# Reshaping a nanobody against a phage protein

The target is a phage protein from Gammaproteobacteria, possibly a single domain of it: MTDQQDDFMTEETLIETVKNQIEDGSPVAVKETLMRLVMTGNPREDAIEMMACALAVEVFDVMKNGAEFNQKRYKENLESLPDMSFMGDE

The starting binder is a nanobody, numbered sequentially rather than by an antibody scheme: EVQLVESGGGLVQPGGSLRLSCAASDYIDRIILMGWYRQAPGKGREFVAAINRDGGTEYADSVKGRFTISRDNSKNTVYLQMNSLRAEDTAVYYCAALRIDGGPETYWGQGTQVTVSS

Predicted structure:
Amino acid sequence: MTDQQDDFMTEETLIETVKNQIEDGSPVAVKETLMRLVMTGNPREDAIEMMACALAVEVFDVMKNGAEFNQKRYKENLESLPDMSFMGDE
Amino acid sequence: EVQLVESGGGLVQPGGSLRLSCAASDYIDRIILMGWYRQAPGKGREFVAAINRDGGTEYADSVKGRFTISRDNSKNTVYLQMNSLRAEDTAVYYCAALRIDGGPETYWGQGTQVTVSS
Repeated sequence: MTDQQDDFMTEETLIETVKNQIEDGSPVAVKETLMRLVMTGNPREDAIEMMACALAVEVFDVMKNGAEFNQKRYKENLESLPDMSFMGDE
Repeated sequence: EVQLVESGGGLVQPGGSLRLSCAASDYIDRIILMGWYRQAPGKGREFVAAINRDGGTEYADSVKGRFTISRDNSKNTVYLQMNSLRAEDTAVYYCAALRIDGGPETYWGQGTQVTVSS
């Protein structure tokens, strides 16, 4: 039983956003991360899901803290994939 | 570039209601998150409420049950219905949007004053 009432942002929306970033070629780190993950054995869909998790962290931080989108941390978290430790205990 | 224009602020008595509006000048479907934040004198800016592109909402604990965020895509506008207002709600309320196209960017409105006073 998952508590879906705490979900603010759907996975589908985040994945669509990552796909748009890949298509636009910006930020460059998104396309670079996709290529690296695929070339190291991750299916494209799994790579996009992992990148969507990195995006989710930053979107949630903007929401909670009223901050600018942290492009540097987004890039760093993308570069760490498939290591998902930026998600914290979750 | 997204321009955000807030309106609806004002002076109201405790227990009263106000409805804030935030009109966006550009494609609201490219905006993944819109929200309201507030800043009281001498305090940091705090989260109030947010709505995502899919209609999901989130509220600060201090406003749950009293405030309702909603949106009207046909008008590119987000609303904050504020009921049961308290003195502690006195602040400048800012609308914010996170637009994600090639390079993600956050946009802010100029703010609208809400004052809850006898």

Every structure and outcome here is a model's prediction, not an experimental finding.

## CDR3 and its neighbouring loops

The starting nanobody has no reliable placement on the target. If its Ile100 to Thr and Thr106 to Val variant were built, would these CDR3 substitutions improve binding? Most likely, yes: the variant is predicted to bind better and becomes the running best. Thr100 rests on target Thr17 and makes a backbone hydrogen bond to target Gln21, while Val106 meets target Val62 and Glu68. Valine plausibly suits its nonpolar neighbour, but either substitution could be responsible.

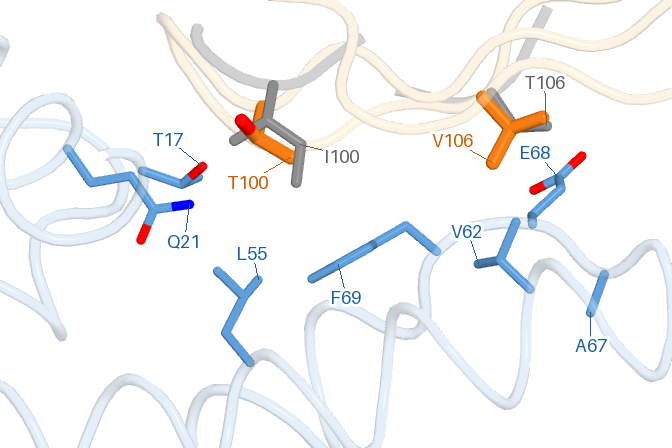
Ile100 to Thr and Thr106 to Val near target Thr17, Gln21, Val62 and Glu68, with old side chains gray, new ones orange and target residues blue. Only one of the repeated predictions is pictured each time, with dashes for its possible hydrogen bonds; only those that persist from model to model count as bonds in the text.

In CDR2, Asn52 lies against target Phe8 and Met9 and hydrogen-bonds to the Phe8 backbone. True or false: Asn52 to Glu changes binding very little? False; predicted binding deteriorates, and the running best stays. The variant has no dependable placement, perhaps because a longer, charged side chain fits poorly beside two hydrophobic residues.

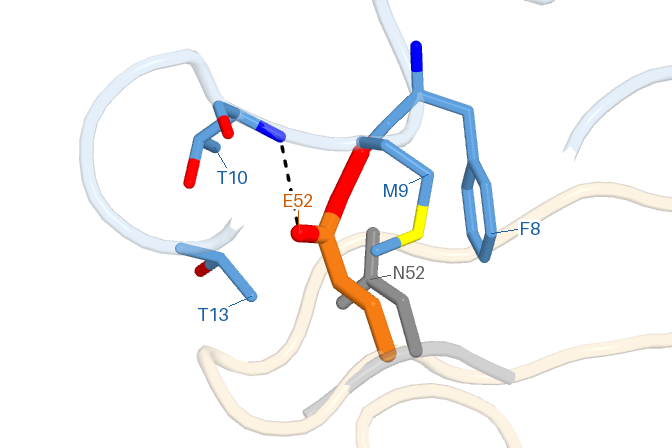
Asn52 to Glu beside target Phe8, Met9, Thr10 and Thr13.

Ile32 in CDR1 touches target Thr13 and Val59, and Thr100 touches target Thr17 and Gln21. Do Ile32 to Asn and Thr100 to Trp strengthen or weaken the complex? They weaken it greatly in the prediction, leaving no settled arrangement. Lost hydrophobic contact at 32 or crowding at 100 could each explain this.

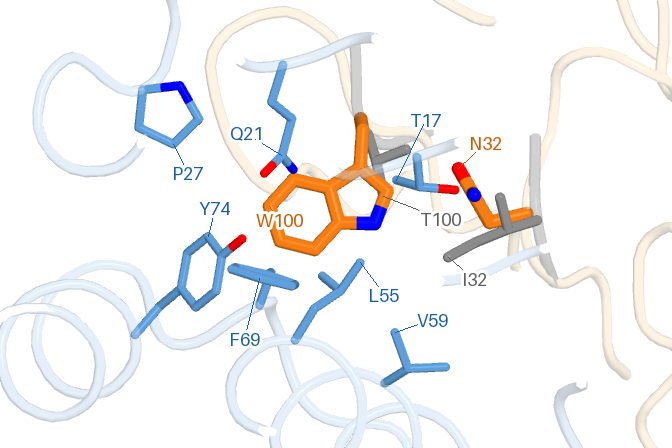
Ile32 to Asn and Thr100 to Trp, laid onto the earlier pose, near target Thr17, Gln21 and Val59.

Pro104 in CDR3 nestles against target Pro27 and Phe69, with a backbone hydrogen bond to target Gln71. Would a Pro104 to Arg variant beat the running best? Probably not; it is predicted to fall far short. The model cannot place it with confidence, which suggests that a flexible, charged chain is a poor replacement for a compact ring among other rings.

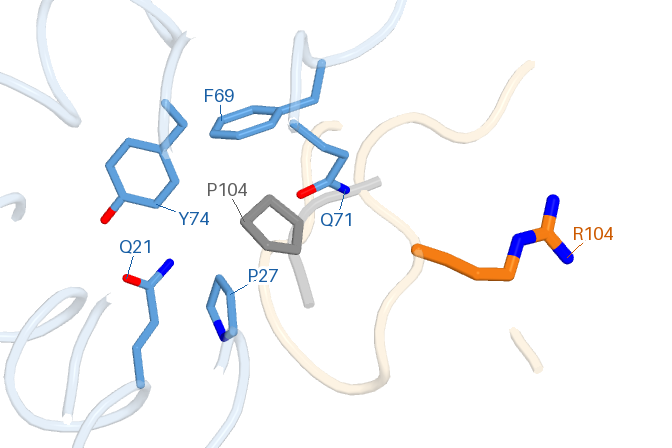
Pro104 to Arg, laid onto the earlier pose, near target Pro27, Phe69 and Gln71.

Ala50 in CDR2 contacts target Phe8 and Met63. Is it true that Ala50 to Ser makes little difference? True; computed binding is about level, and alanine stays. Ser50 keeps only the Met63 contact. Elsewhere, binder Asp54 gains a hydrogen bond to the target Thr10 backbone, while binder Ile32, Asn52 and Thr100 give up contacts. Serine is probably small enough to be tolerated.

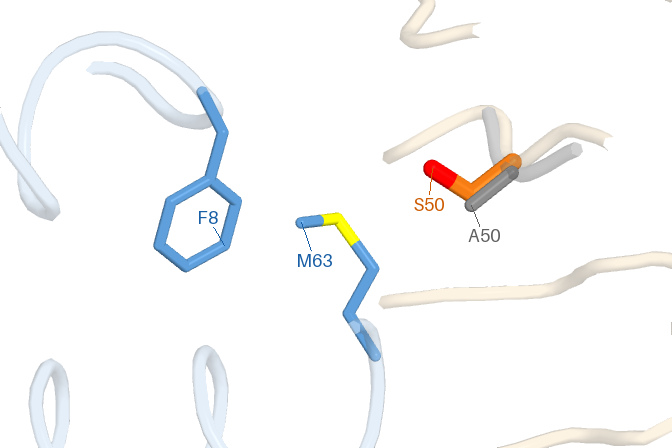
Ala50 to Ser beside target Phe8 and Met63.

Arg30 in CDR1 only grazes target Asn20, as Thr57 in CDR2 does target Phe8. Do Arg30 to Tyr and Thr57 to Val strengthen or weaken the complex? Neither, the model predicts, so they are not kept. Tyr30 finds no lasting partner, Val57 still skims Phe8, and binder Ile32 leaves target Thr13. Both substituted side chains appear peripheral.

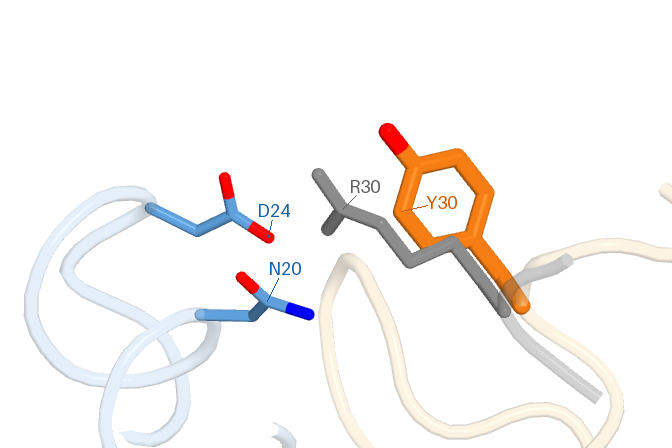
Arg30 to Tyr near target Asn20 and Asp24.

Ile32 sits on target Thr13 and Val59, and Asn52 on target Phe8 and Met9. Would a variant with Ile32 to Val and Asn52 to Thr outdo the running best? Probably not; they are predicted to be even, and the running best stands. Val32 shifts to target Met9, and Thr52 reproduces asparagine's contacts, hydrogen bond included. Binder Tyr37 and Ala50 stop packing against target Met63, but these conservative substitutions seem to preserve enough of the fit.

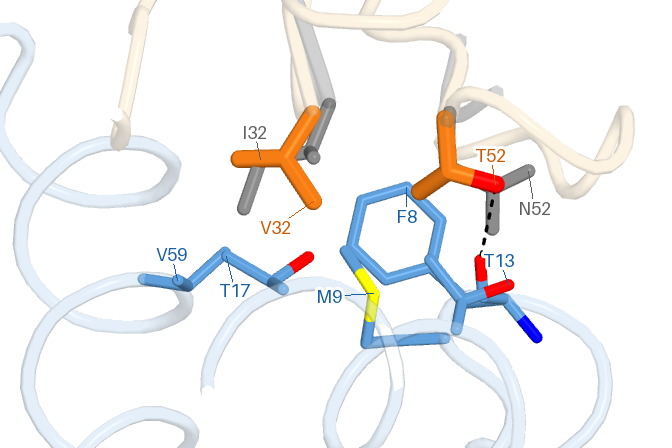
Ile32 to Val and Asn52 to Thr among target Phe8, Met9, Thr13 and Val59.

The backbone of Gly102 in CDR3 hydrogen-bonds to target Asp24. True or false: Gly102 to Ser hardly alters binding? True, as modelled, so glycine remains. The backbone bond moves to target Ser26, and binder Asp101 picks up target Asn20, in what looks like an even trade.

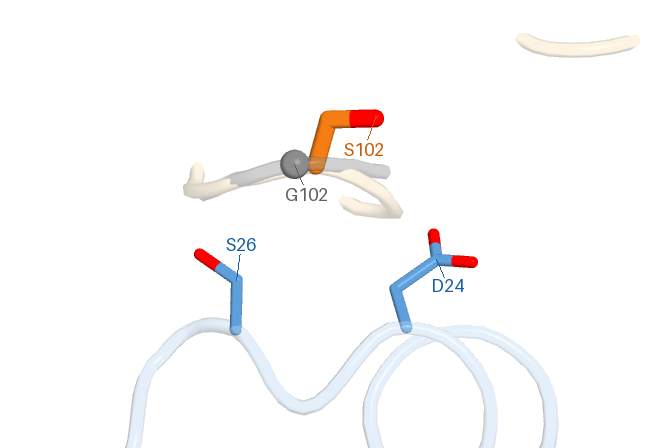
Gly102 to Ser near target Asp24 and Ser26.

## Around the target's Phe8 loop and Val59 helix

Ile32 leans on target Thr13 and Val59, while Ile51 in CDR2 scarcely reaches target Phe8. Do Ile32 to Trp and Ile51 to Gly tighten or loosen the complex? They are predicted to loosen it, and no clear placement emerges. Tryptophan may be too bulky, or glycine may deprive CDR2 of internal support.

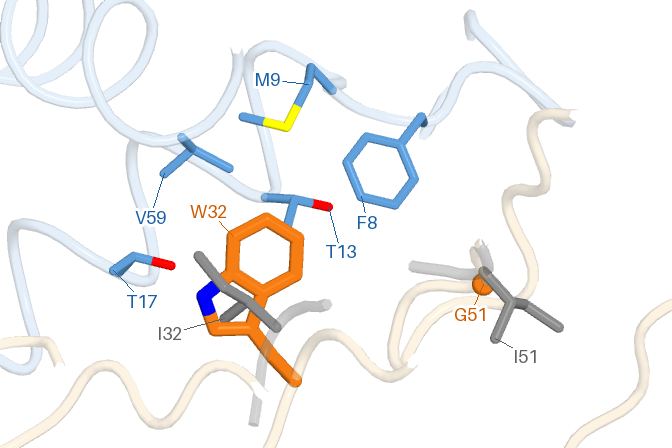
Ile32 to Trp and Ile51 to Gly near target Phe8, Thr13 and Val59.

Thr57 just brushes target Phe8. Assuming the Thr57 to Ala variant were built, would it beat the running best? Probably not; the prediction is a tie, and threonine stays. Ala57 brushes Phe8 too, suggesting that the threonine side chain adds little. Binder Asp54 loses its packing against target Thr10, and binder Thr100 its bond to target Gln21, at no evident cost.

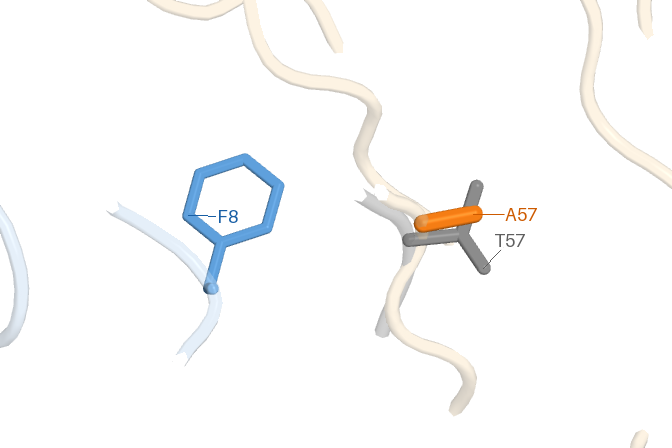
Thr57 to Ala beside target Phe8.

Leu98 in CDR3 presses against target Val59 and Phe69, while Thr57 lies at the edge of target Phe8. True or false: Thr57 to Phe with Leu98 to Asn changes binding very little? False; predicted binding deteriorates sharply, with no reliable arrangement left. A polar amide on that hydrophobic patch is a plausible cause, although this step does not isolate it.

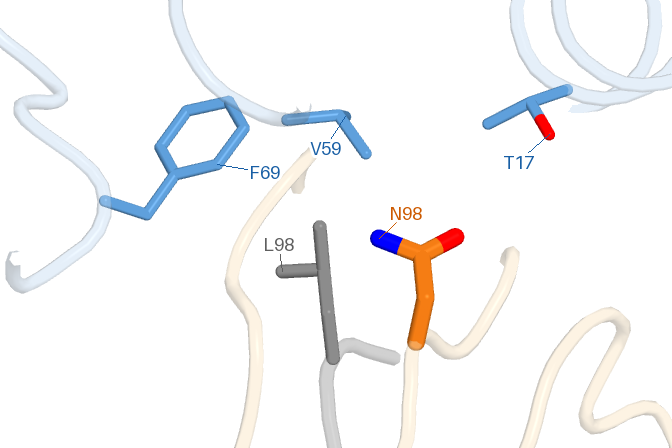
Leu98 to Asn near target Thr17, Val59 and Phe69.

Asp54 in CDR2 hydrogen-bonds to target Thr10 and Thr13, and Leu98 covers target Val59 and Phe69. Do Asp54 to Ile and Leu98 to Pro strengthen or weaken the complex? They weaken the modelled complex severely, and its geometry becomes uncertain. Isoleucine's side chain cannot form those hydrogen bonds, and proline may distort CDR3, so either could be at fault.

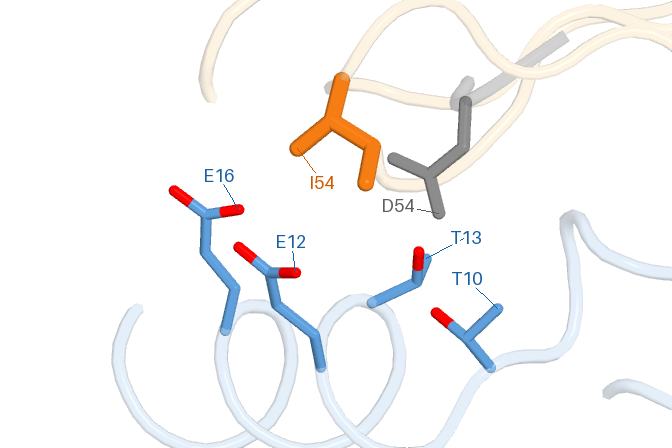
Asp54 to Ile near target Thr10, Glu12, Thr13 and Glu16.

Leu33 in CDR1 contacts target Phe8 and Met63, and Thr57 has only its glancing contact with Phe8. Would Leu33 to Phe with Thr57 to Tyr beat the running best? Most likely, yes; predicted binding improves, and both are carried forward. Phe33 keeps leucine's partners and adds target Val59 and Val62, while Tyr57 bonds backbone to backbone with target Asp7 and Phe8. Binder Ile32 moves from target Thr13 and Val59 to Thr17, binder Arg53 bonds to that same threonine, and binder Asp54 loses its bond to target Thr10. The ring at 33 may fill the hydrophobic surface more completely, though this step alone cannot divide the credit.

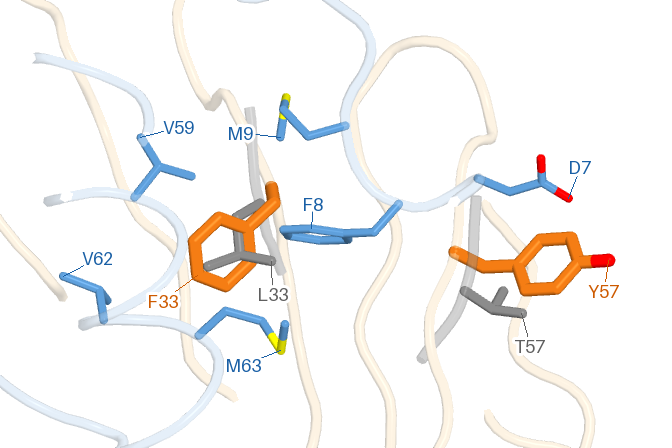
Leu33 to Phe and Thr57 to Tyr with target Asp7, Phe8, Val59, Val62 and Met63.

Ala50 now rests on target Phe8, and Gly56 in CDR2 lightly touches target Asp7 and Phe8. Is it true that Ala50 to Glu with Gly56 to Ser leaves binding much as it is? False; computed binding drops steeply, and the variant finds no stable placement. Since serine is tolerated at 50, glutamate's size and charge are suspects, but losing glycine's flexibility may also matter.

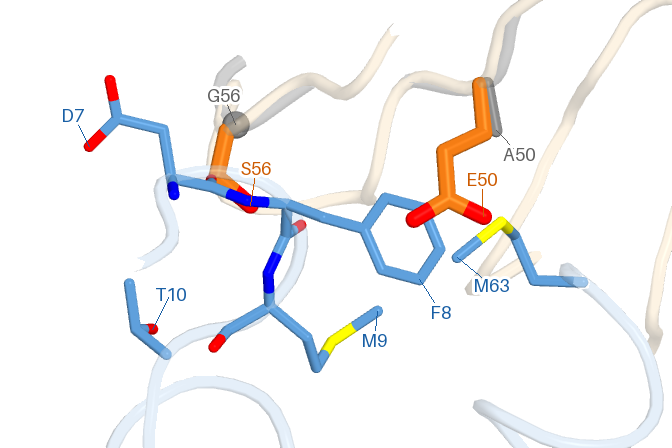
Ala50 to Glu and Gly56 to Ser, laid onto the earlier pose, near target Asp7, Phe8 and Met63.

## From target Pro27 across to Phe8

Pro104 lies against target Pro27 and Phe69, its backbone bonded to target Gln71. Does Pro104 to Leu strengthen or weaken the complex? It weakens it, by prediction, so proline stays. Leu104 touches both rings and target Tyr74, and the Gln71 bond passes to binder Gly103. Binder Ile32 and Arg53 gain contacts, while binder Tyr57 loses its bond to target Asp7. The contacts do not readily explain the decline, but with arginine also faring poorly, proline's rigidity may be what counts.

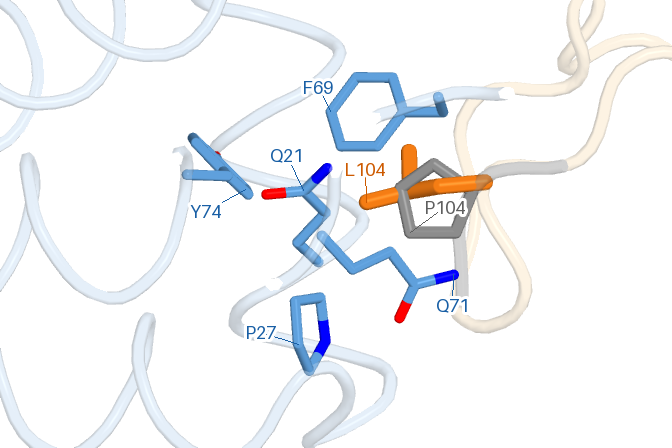
Pro104 to Leu near target Pro27, Phe69, Gln71 and Tyr74.

Arg30 now touches target Asn20 and forms a salt bridge with target Asp24, while Tyr57 has its backbone bonds to target Asp7 and Phe8. Would Arg30 to Met with Tyr57 to Phe surpass the running best? Probably not; they are expected to bind about equally, and the running best holds. Met30 has no consistent partner, and Phe57 only skims target Gln5 through Phe8. The lost polar interactions seem dispensable, perhaps because water competes for them.

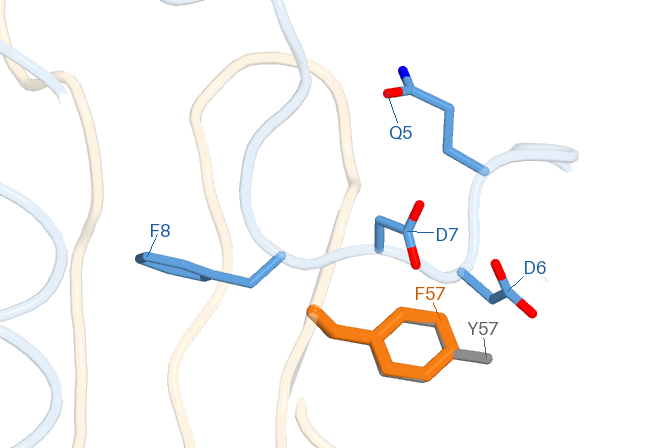
Tyr57 to Phe beside target Gln5, Asp6, Asp7 and Phe8.

Asn52 hydrogen-bonds to the target Phe8 backbone and touches target Met9. True or false: Asn52 to Ala changes binding very little? False; predicted binding improves greatly, making this the running best. Ala52 gives up the hydrogen bond and fits against both Phe8 and Met9. Binder Ile32 regains target Thr13, binder Asp54 bonds again to target Thr10, and the binder Gly103 backbone bonds to target Ser26. The bonds from binder Arg53 and Tyr57 to target Thr17 and Asp7 disappear. A small nonpolar group probably lets the surfaces settle together better than asparagine, threonine or glutamate does.

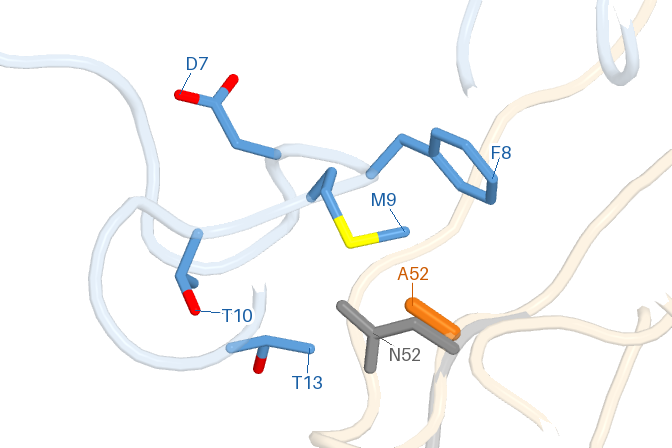
Asn52 to Ala beside target Phe8, Met9 and Thr10.

Phe33 spans target Phe8, Val59, Val62 and Met63. Does Phe33 to Leu strengthen or weaken the complex? It weakens the predicted complex, so phenylalanine stays. Leu33 reaches only Phe8 and Met63, binder Ile32 loses target Thr17, and binder Gly103 loses target Ser26, though binder Asp54 gains a bond to the target Thr10 backbone. This reversal isolates position 33 and supports the idea that the ring helps by reaching the two valines.

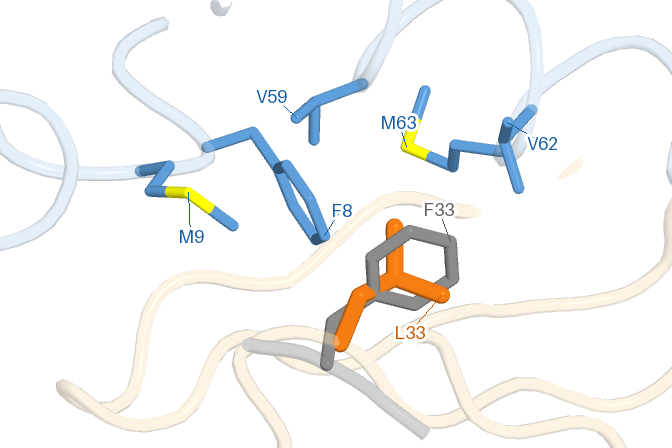
Phe33 to Leu among target Phe8, Val59, Val62 and Met63.

## The whole interface

The best design overall carries Leu33 to Phe, Asn52 to Ala, Thr57 to Tyr, Ile100 to Thr and Thr106 to Val. It is predicted to bind far better than the starting nanobody, with a confidently modelled interface.

Its sequence is: EVQLVESGGGLVQPGGSLRLSCAASDYIDRIIFMGWYRQAPGKGREFVAAIARDGGYEYADSVKGRFTISRDNSKNTVYLQMNSLRAEDTAVYYCAALRTDGGPEVYWGQGTQVTVSS

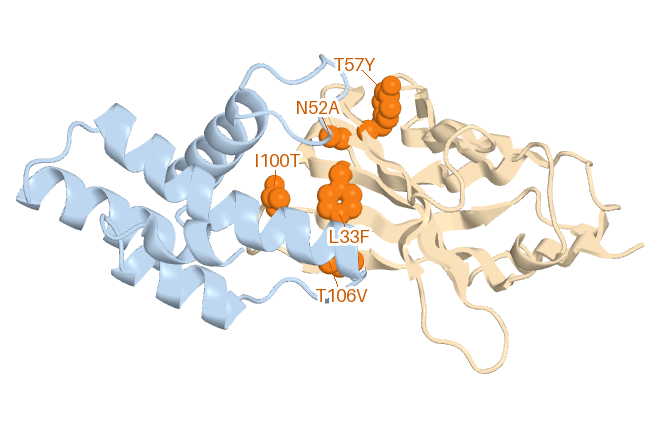
The final complex, with the target pale blue, the binder pale orange and side chains that differ from the start as orange spheres.

What does this target want from a binder? The predictions favor close hydrophobic cover of target Phe8, Met9, Val59, Val62 and Met63. On the binder, that means an aromatic ring at 33 and alanine at 52, the two gains confirmed by single substitutions, along with a small residue at 50 and a medium aliphatic one at 32. Binder Tyr37 and Phe47, both in the framework, also meet target Met63. Around target Phe69, the favored arrangement has binder Leu98 and Pro104, with Val106 nearby and Thr100 against target Thr17. Among polar contacts, binder Asp54 bonds to target Thr10 and Thr13, and binder Arg53 forms a salt bridge with target Glu16. Binder positions 30, 57 and 102 appear more forgiving.

The predictions disfavor glutamate at binder position 52 and replacing Pro104. With less certainty, because the substitutions come in pairs, they also argue against charge at 50, tryptophan at 32 or 100, asparagine at 32 or 98, proline at 98 and isoleucine at 54.